# Changing a nanobody at its interface with a TNase-like domain-containing protein

Target, a TNase-like domain-containing protein or one domain of it: MYKYRVDVIKVIDGDTVDVDIDLGFGVWLKKERVRLYGIDTPESRTRDLEEKKFGLLAKDFLQEALMGDKYDEVLLQTHKDEKGKFGRILGEFIVVDNAGHPTFEVELNLNDMMIERKLAVAYYGQSKDDIEEGHLKNREYLYENGTVEFEIAES

Starting nanobody: EVQLVESGGGVVQPGGSLRLSCAASGFIFILDAMYWYRQAAGIERELIASITSGGNTEYVDSVKGRFTISRDNSENTMYLQMNSLRAEDTGLYYCAALEMLIYGSSRYWGQGTLVTVSS

Structure prediction before any mutation:
Amino acid sequence: MYKYRVDVIKVIDGDTVDVDIDLGFGVWLKKERVRLYGIDTPESRTRDLEEKKFGLLAKDFLQEALMGDKYDEVLLQTHKDEKGKFGRILGEFIVVDNAGHPTFEVELNLNDMMIERKLAVAYYGQSKDDIEEGHLKNREYLYENGTVEFEIAES
Amino acid sequence: EVQLVESGGGVVQPGGSLRLSCAASGFIFILDAMYWYRQAAGIERELIASITSGGNTEYVDSVKGRFTISRDNSENTMYLQMNSLRAEDTGLYYCAALEMLIYGSSRYWGQGTLVTVSS
Repeated sequence: MYKYRVDVIKVIDGDTVDVDIDLGFGVWLKKERVRLYGIDTPESRTRDLEEKKFGLLAKDFLQEALMGDKYDEVLLQTHKDEKGKFGRILGEFIVVDNAGHPTFEVELNLNDMMIERKLAVAYYGQSKDDIEEGHLKNREYLYENGTVEFEIAES
Repeated sequence: EVQLVESGGGVVQPGGSLRLSCAASGFIFILDAMYWYRQAAGIERELIASITSGGNTEYVDSVKGRFTISRDNSENTMYLQMNSLRAEDTGLYYCAALEMLIYGSSRYWGQGTLVTVSS
């Protein structure tokens, strides 16, 4: 597993981000699409308006964390790199908080944080039914704690 | 409002030990990182240790091997075990925490607990 500094170009969905990857020495991999490793998020671009609400919530969290200028840098920890190809990158996004100290680098794993906040379901190869049950439990939690309102005012 | 309250400070002889606690209260999802800072008289507050909700720790060199940070996520409580204390460890010890919210983040600070290592 390797860890790279990245420039975040665009958050596409709650589990998909476009980045430029710094390989060092002025060499960059440009416009690489990364899928967040080990999680499943609701779709933000769907005709299912209930699912879309939660998909946009997951996307908003990720966009605020990666692009909101709150942290000193963004790192990408990659999984299962294919030699000579970067066709499919799976990774974990890490924001670095120096906490006001010149040498401290507190790493906050956004993939894990999305699971903790019920914005994503952990994915480790379980069945689709188990994944769907996880999403439904996450929705109940988010309604119950007031993060999301039951009112669906569509225009 | 989230509040952090430190406890466990006191007077100890060089070579002694103390255990600090930081209890968080209020409406909390999860504290993504928690920190110990210390401030000696006339010196800027310095970060000395950190721990994430996942249990990853970091220490400054001056305390490595002597101090151990830990946390109990179910109680929203962090600890600092301080062993082999030295006179230069004297200071006011602060707890801090970071909570990432869906729209933004919050940092919280405690009021501090005094540690005196007296010869």

The target site combined a helical surface, where L57, F61 and M113 lay among charged residues such as D60, E116 and R117, with a strand-and-loop segment from D97 to L108. The nanobody's CDR1 and CDR3 loops met the helices, while CDR2 and the framework covered target F104. Numbering is sequential along each chain and follows no antibody scheme. All structures and binding effects described here were computed, not measured.

1. The first mutant changed binder S to T at position 50 and Y to N at position 103. S50 had rested against target F104, and Y103 had packed and hydrogen-bonded with target D60. The pair left the predicted hold on the target about as it was. T50 added contact with target V106, while N103 had no stable partner. A gain may have offset a loss, or neither mattered much. The starting nanobody remained the working design.

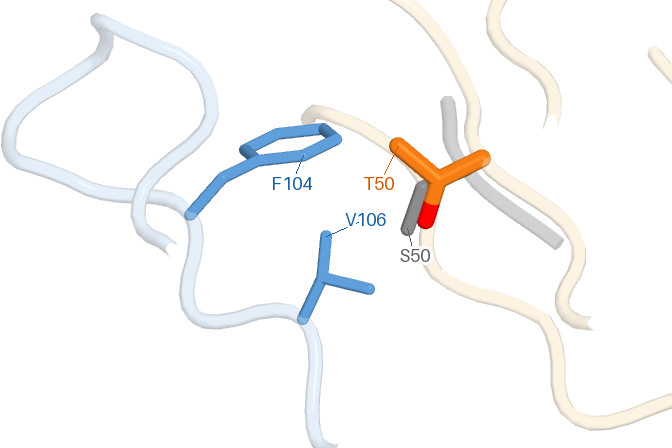
S to T at binder position 50 beside target F104 and V106, with the old side chain gray, the new one orange and target residues blue. These views use one predicted model apiece and draw its polar contacts as dashes; only those that persist from model to model count as bonds in the text.

2. In CDR3, I to Q at position 102 replaced a side chain lying against target L57 and F61. In its presence, predicted binding appeared greatly diminished, and the change was dropped. The mutant could not be placed reliably on the target, so its contacts were unknown. A polar amide was probably a poor partner for these hydrophobic residues.

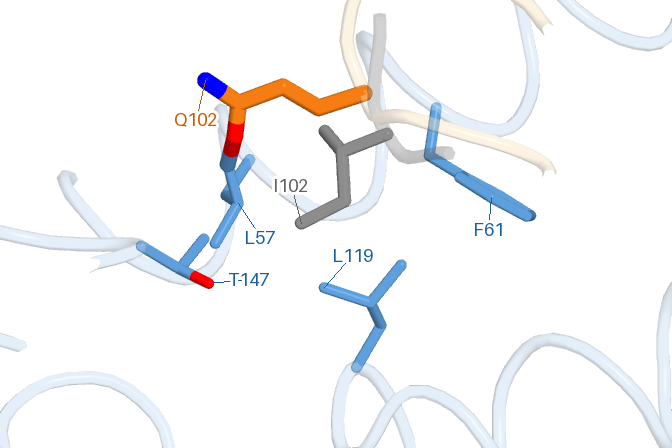
I to Q at binder position 102, with target L57, F61, L119 and T147.

3. Binder G104 only grazed target E64 and K70. Binding was evaluated for G to N at position 104, which was predicted neither to help nor to hurt. Asparagine stayed just as marginal, suggesting little role in recognition, although binder F29 lost contact with target Y141. Glycine was retained.

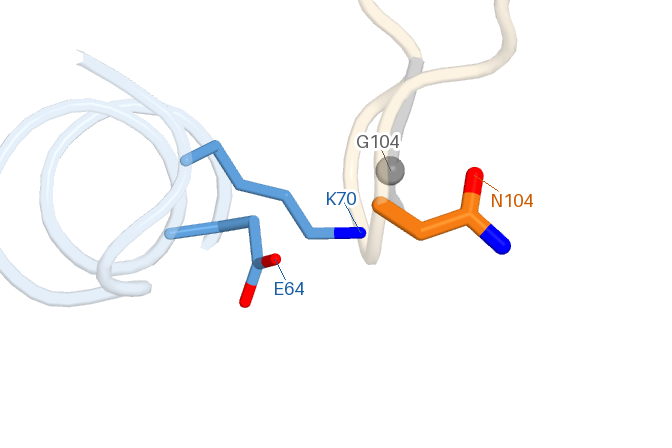
G to N at binder position 104, with target E64 and K70.

4. L to W at position 101 enlarged a CDR3 residue that scarcely reached target F61. Judged against the working design, the computed effect was neutral. Tryptophan made no more contact, so its extra surface apparently went unused, and leucine stayed.

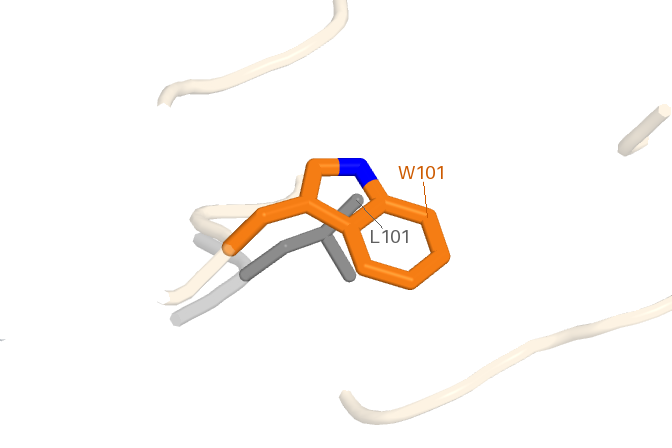
L to W at binder position 101, with no target residue near enough to draw.

5. This mutant combined F to L at position 29 with R to L at position 107. Binder F29 had leaned on target Y141, and binder R107 had formed a salt bridge with target D97. The prediction classed it as affinity-neutral, and it was set aside. Neither leucine engaged the target steadily, which suggested that both original contacts were dispensable.

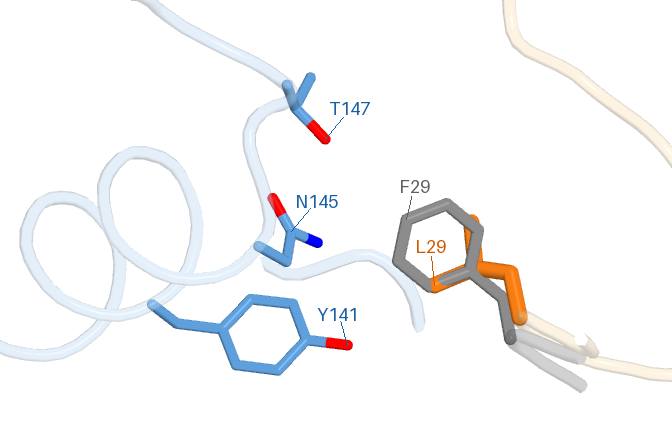
F to L at binder position 29, with target Y141, N145 and T147.

6. I to V at position 30 accompanied S to T at position 105. Binder I30 had lain against target E116 and R117, while S105 in CDR3 had brushed target K70 and Y71. Together they left the modelled hold tighter, and both entered the working design. V30 kept its contact with E116 only, T105 hydrogen-bonded to Y71, and binder F29 lost its packing with target Y141. Either loop may have fitted better, but the paired changes could not be credited separately.

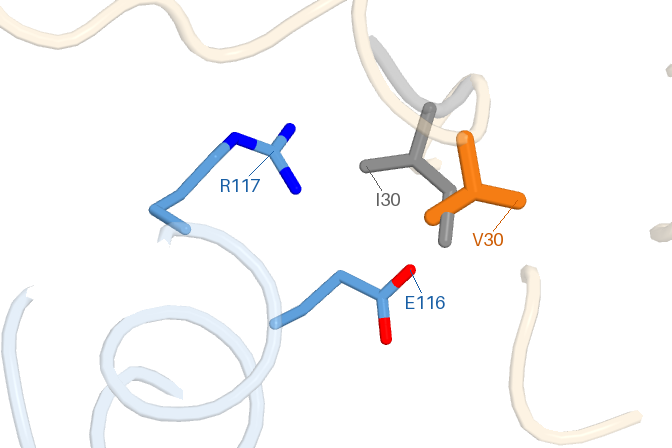
I to V at binder position 30, with target E116 and R117.

7. G to R at position 104 put a positive charge where the binder had skimmed target E64. With arginine present, predicted binding appeared unaffected, and glycine stayed. R104 only grazed target E64 and K70, forming no salt bridge, perhaps because the lysine offset the glutamate's attraction. Binder F29 gained contacts with target Y141 and T147 without evident benefit.

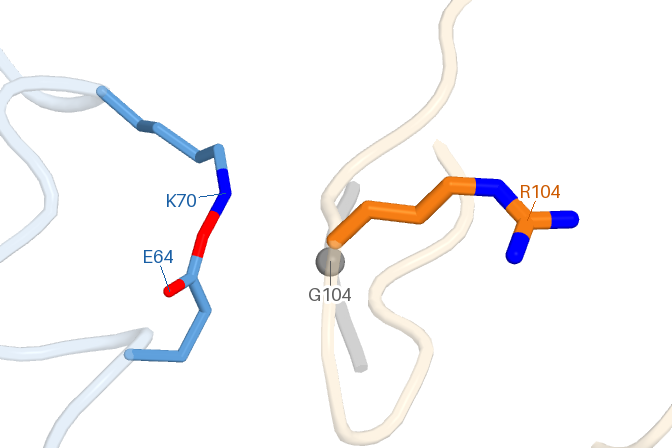
G to R at binder position 104, with target E64 and K70.

8. G54 in CDR2 had no lasting contact with the target. Binding was evaluated for G to A at position 54, which was predicted to help and was carried forward. Alanine also lacked a partner, so direct contact did not explain the gain. Nearby binder T52 now met target L108; alanine, being less flexible than glycine, may have steadied the loop in a useful shape.

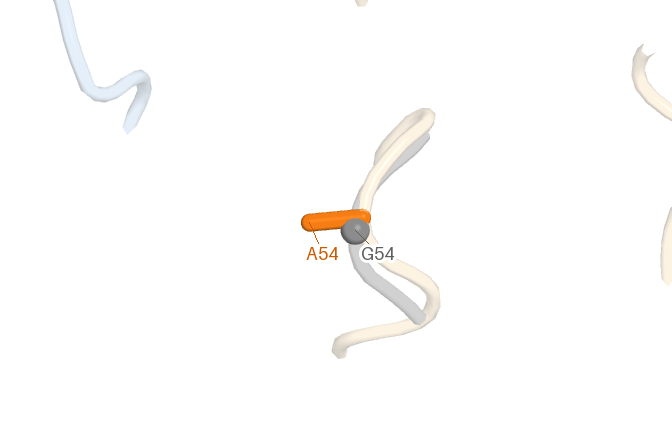
G to A at binder position 54, with no target residue near enough to draw.

9. T to Y at position 105 replaced the binder threonine that packed and hydrogen-bonded with target Y71. The predicted effect relative to the working design was neutral, and threonine was kept. Tyrosine lay against target K70 instead, implying that the hydrogen bond was replaceable. Elsewhere, binder F29 gained target L142, while binder D32 and M100 lost target M113 and L110, respectively.

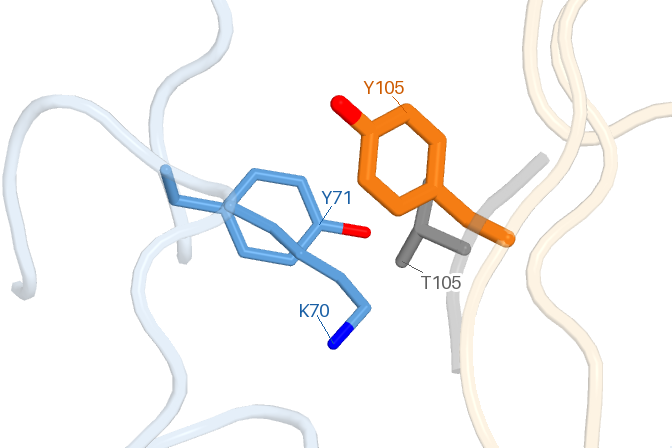
T to Y at binder position 105, with target K70 and Y71.

10. M to I at position 100 altered a CDR3 residue that touched target F61, A65, Y71, L110 and M113, and whose backbone hydrogen-bonded to target R117. The mutant was predicted to be strongly affinity-reducing and was discarded. Isoleucine kept the backbone bond but no longer reached A65 or L110. Binder D32 also lost target M113, while binder F29 gained target L142. Hydrophobicity alone seemed insufficient: long, flexible methionine probably filled space that a shorter, β-branched side chain could not.

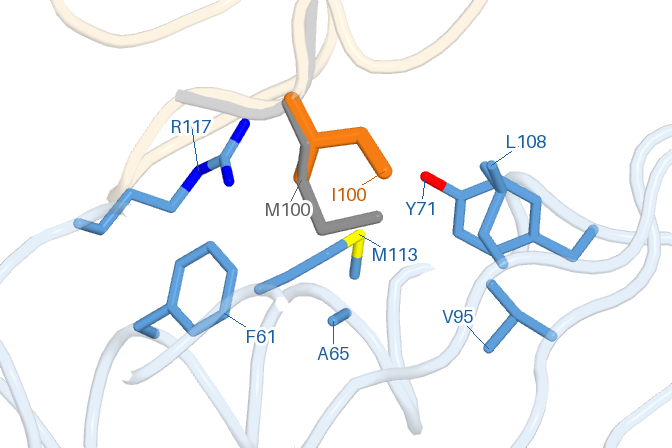
M to I at binder position 100, with target F61, A65, Y71, V95, L108, M113 and R117.

11. F to V at position 29 removed a binder ring that now rested on target R117 and Y141. The change left the computed hold much as it was and was not adopted. Valine hardly reached either residue, and binder I102 lost contact with target L119. As with leucine earlier, the ring appeared to have contributed little.

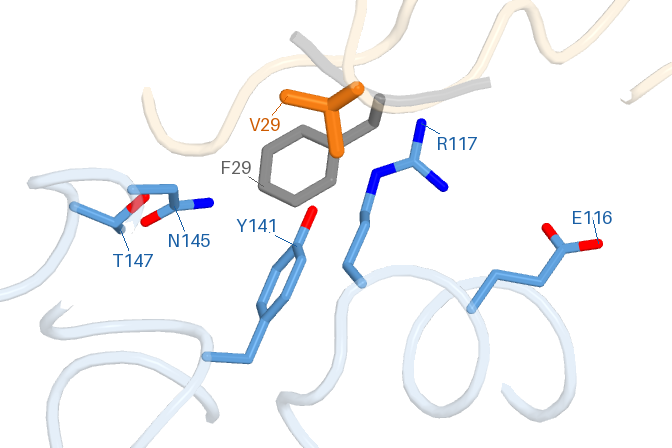
F to V at binder position 29, with target E116, R117, Y141, N145 and T147.

12. Binder Y103 lay against target D60. In the presence of Y to H at position 103, modelled binding appeared unaffected. Histidine only brushed target L57, D60 and E64, while binder F29 picked up target L142. Tyrosine was retained, though both this and the earlier asparagine mutant suggested that its contact was optional.

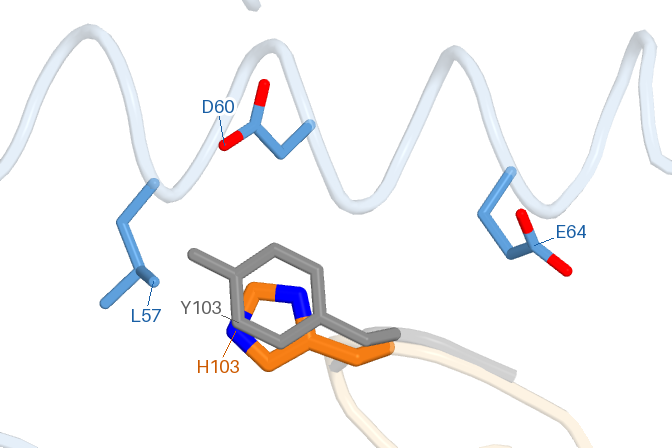
Y to H at binder position 103, with target L57, D60 and E64.

13. Binding was evaluated for G to A at position 104, where the binder made glancing contact with target E64. In the prediction it neither helped nor hurt, and the working design stood. Alanine, like asparagine and arginine, merely skimmed target E64 and K70, consistent with a tolerant position at the rim of the interface.

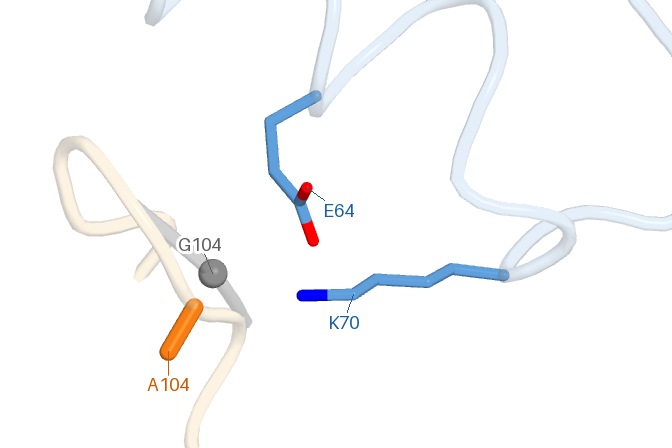
G to A at binder position 104, with target E64 and K70.

14. In CDR2, E to D at position 58 was paired with Y to L at position 59. E58 had lain along target F104 and hydrogen-bonded to the backbone of target E105, whereas Y59 had only grazed F104. The effect was a reduction in predicted binding, and neither change was kept. D58 still touched F104 but lost the hydrogen bond, and L59 remained marginal. Aspartate, one methylene shorter, probably could not span the gap, although position 59 may also have contributed.

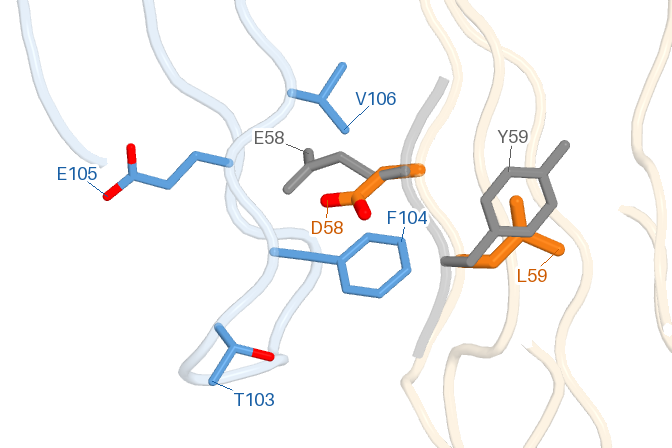
E to D at binder position 58 and Y to L at position 59, with target T103, F104, E105 and V106.

15. D to P at position 32 replaced a CDR1 aspartate that touched target M113 and formed a salt bridge with target R117, close to the like charge of target E116. The mutant was predicted to be affinity-enhancing and became the working design. Proline nestled against target L108, M113 and R117. The backbones of binder I28 and V30 gained hydrogen bonds to target Y141 and R117, respectively, and binder F29 reached target L142. Relief of repulsion, added nonpolar contact and a stiffer loop plausibly outweighed the lost salt bridge.

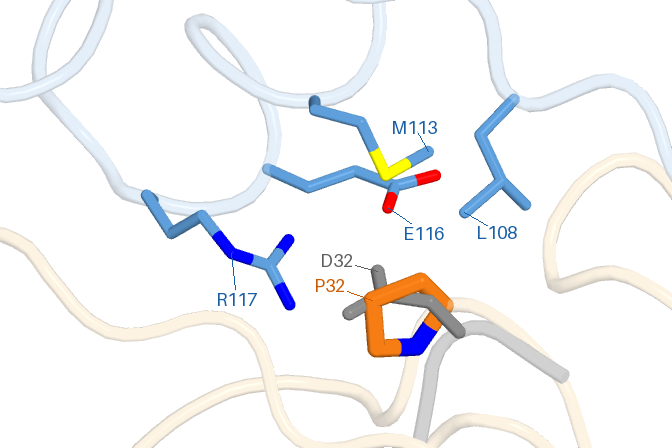
D to P at binder position 32, with target L108, M113, E116 and R117.

16. I to T at position 28 was combined with E to N at position 58. Binder I28 had touched target N145 and bonded through its backbone to target Y141; binder E58 had engaged target F104 and the backbone of target E105. The pair left the predicted hold looser and was rejected. T28 preserved its contacts, but N58 kept only F104, and binder T52 parted from target L108. Insufficient reach at position 58 was again a likely cause, though that position was never changed alone.

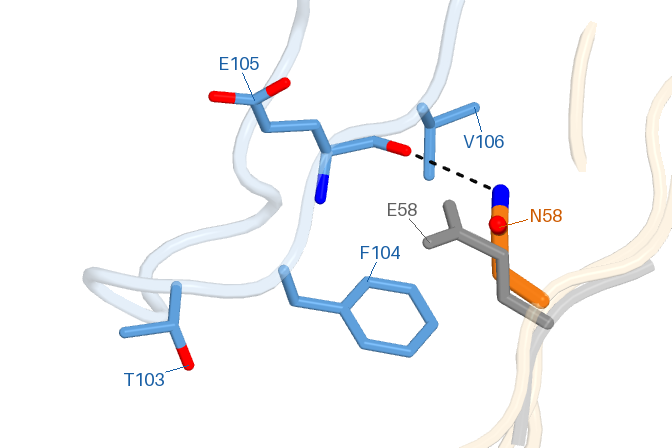
E to N at binder position 58, with target T103, F104, E105 and V106.

The best design carried I to V at position 30, D to P at position 32, G to A at position 54 and S to T at position 105. It was predicted to bind far better than the starting nanobody, with a confidently modelled interface.

Final nanobody: EVQLVESGGGVVQPGGSLRLSCAASGFIFVLPAMYWYRQAAGIERELIASITSAGNTEYVDSVKGRFTISRDNSENTMYLQMNSLRAEDTGLYYCAALEMLIYGTSRYWGQGTLVTVSS

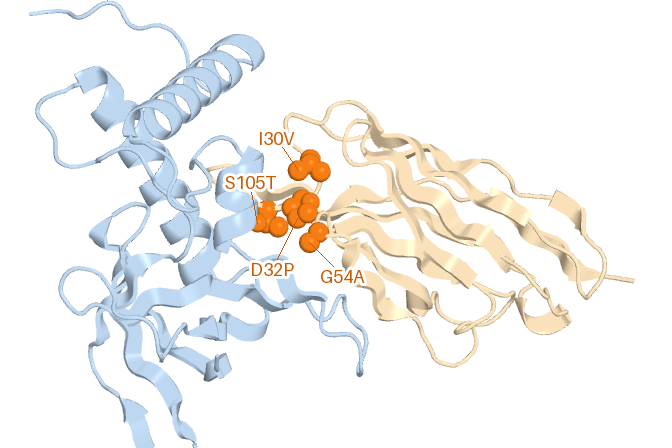
The whole final complex, with the target pale blue, the binder pale orange and side chains differing from the start as orange spheres.

Against this target, the predictions favored hydrophobic CDR3 anchors beside target F61: a long, flexible methionine at binder position 100 and isoleucine at 102. They preferred proline to aspartate at binder position 32, near target M113 and E116, and alanine to glycine at 54. Paired changes supported binder V30 with T105, and a glutamate at 58 long enough to reach the backbone of target E105. Binder Y35, Y37, L47, S53 and V60 also lined the interface but were not varied, while positions 29, 101, 103 and 104 tolerated the replacements tried without gain. The predictions argued against a shorter, branched side chain at binder position 100, a polar one at 102 and, less certainly, a shorter one at 58.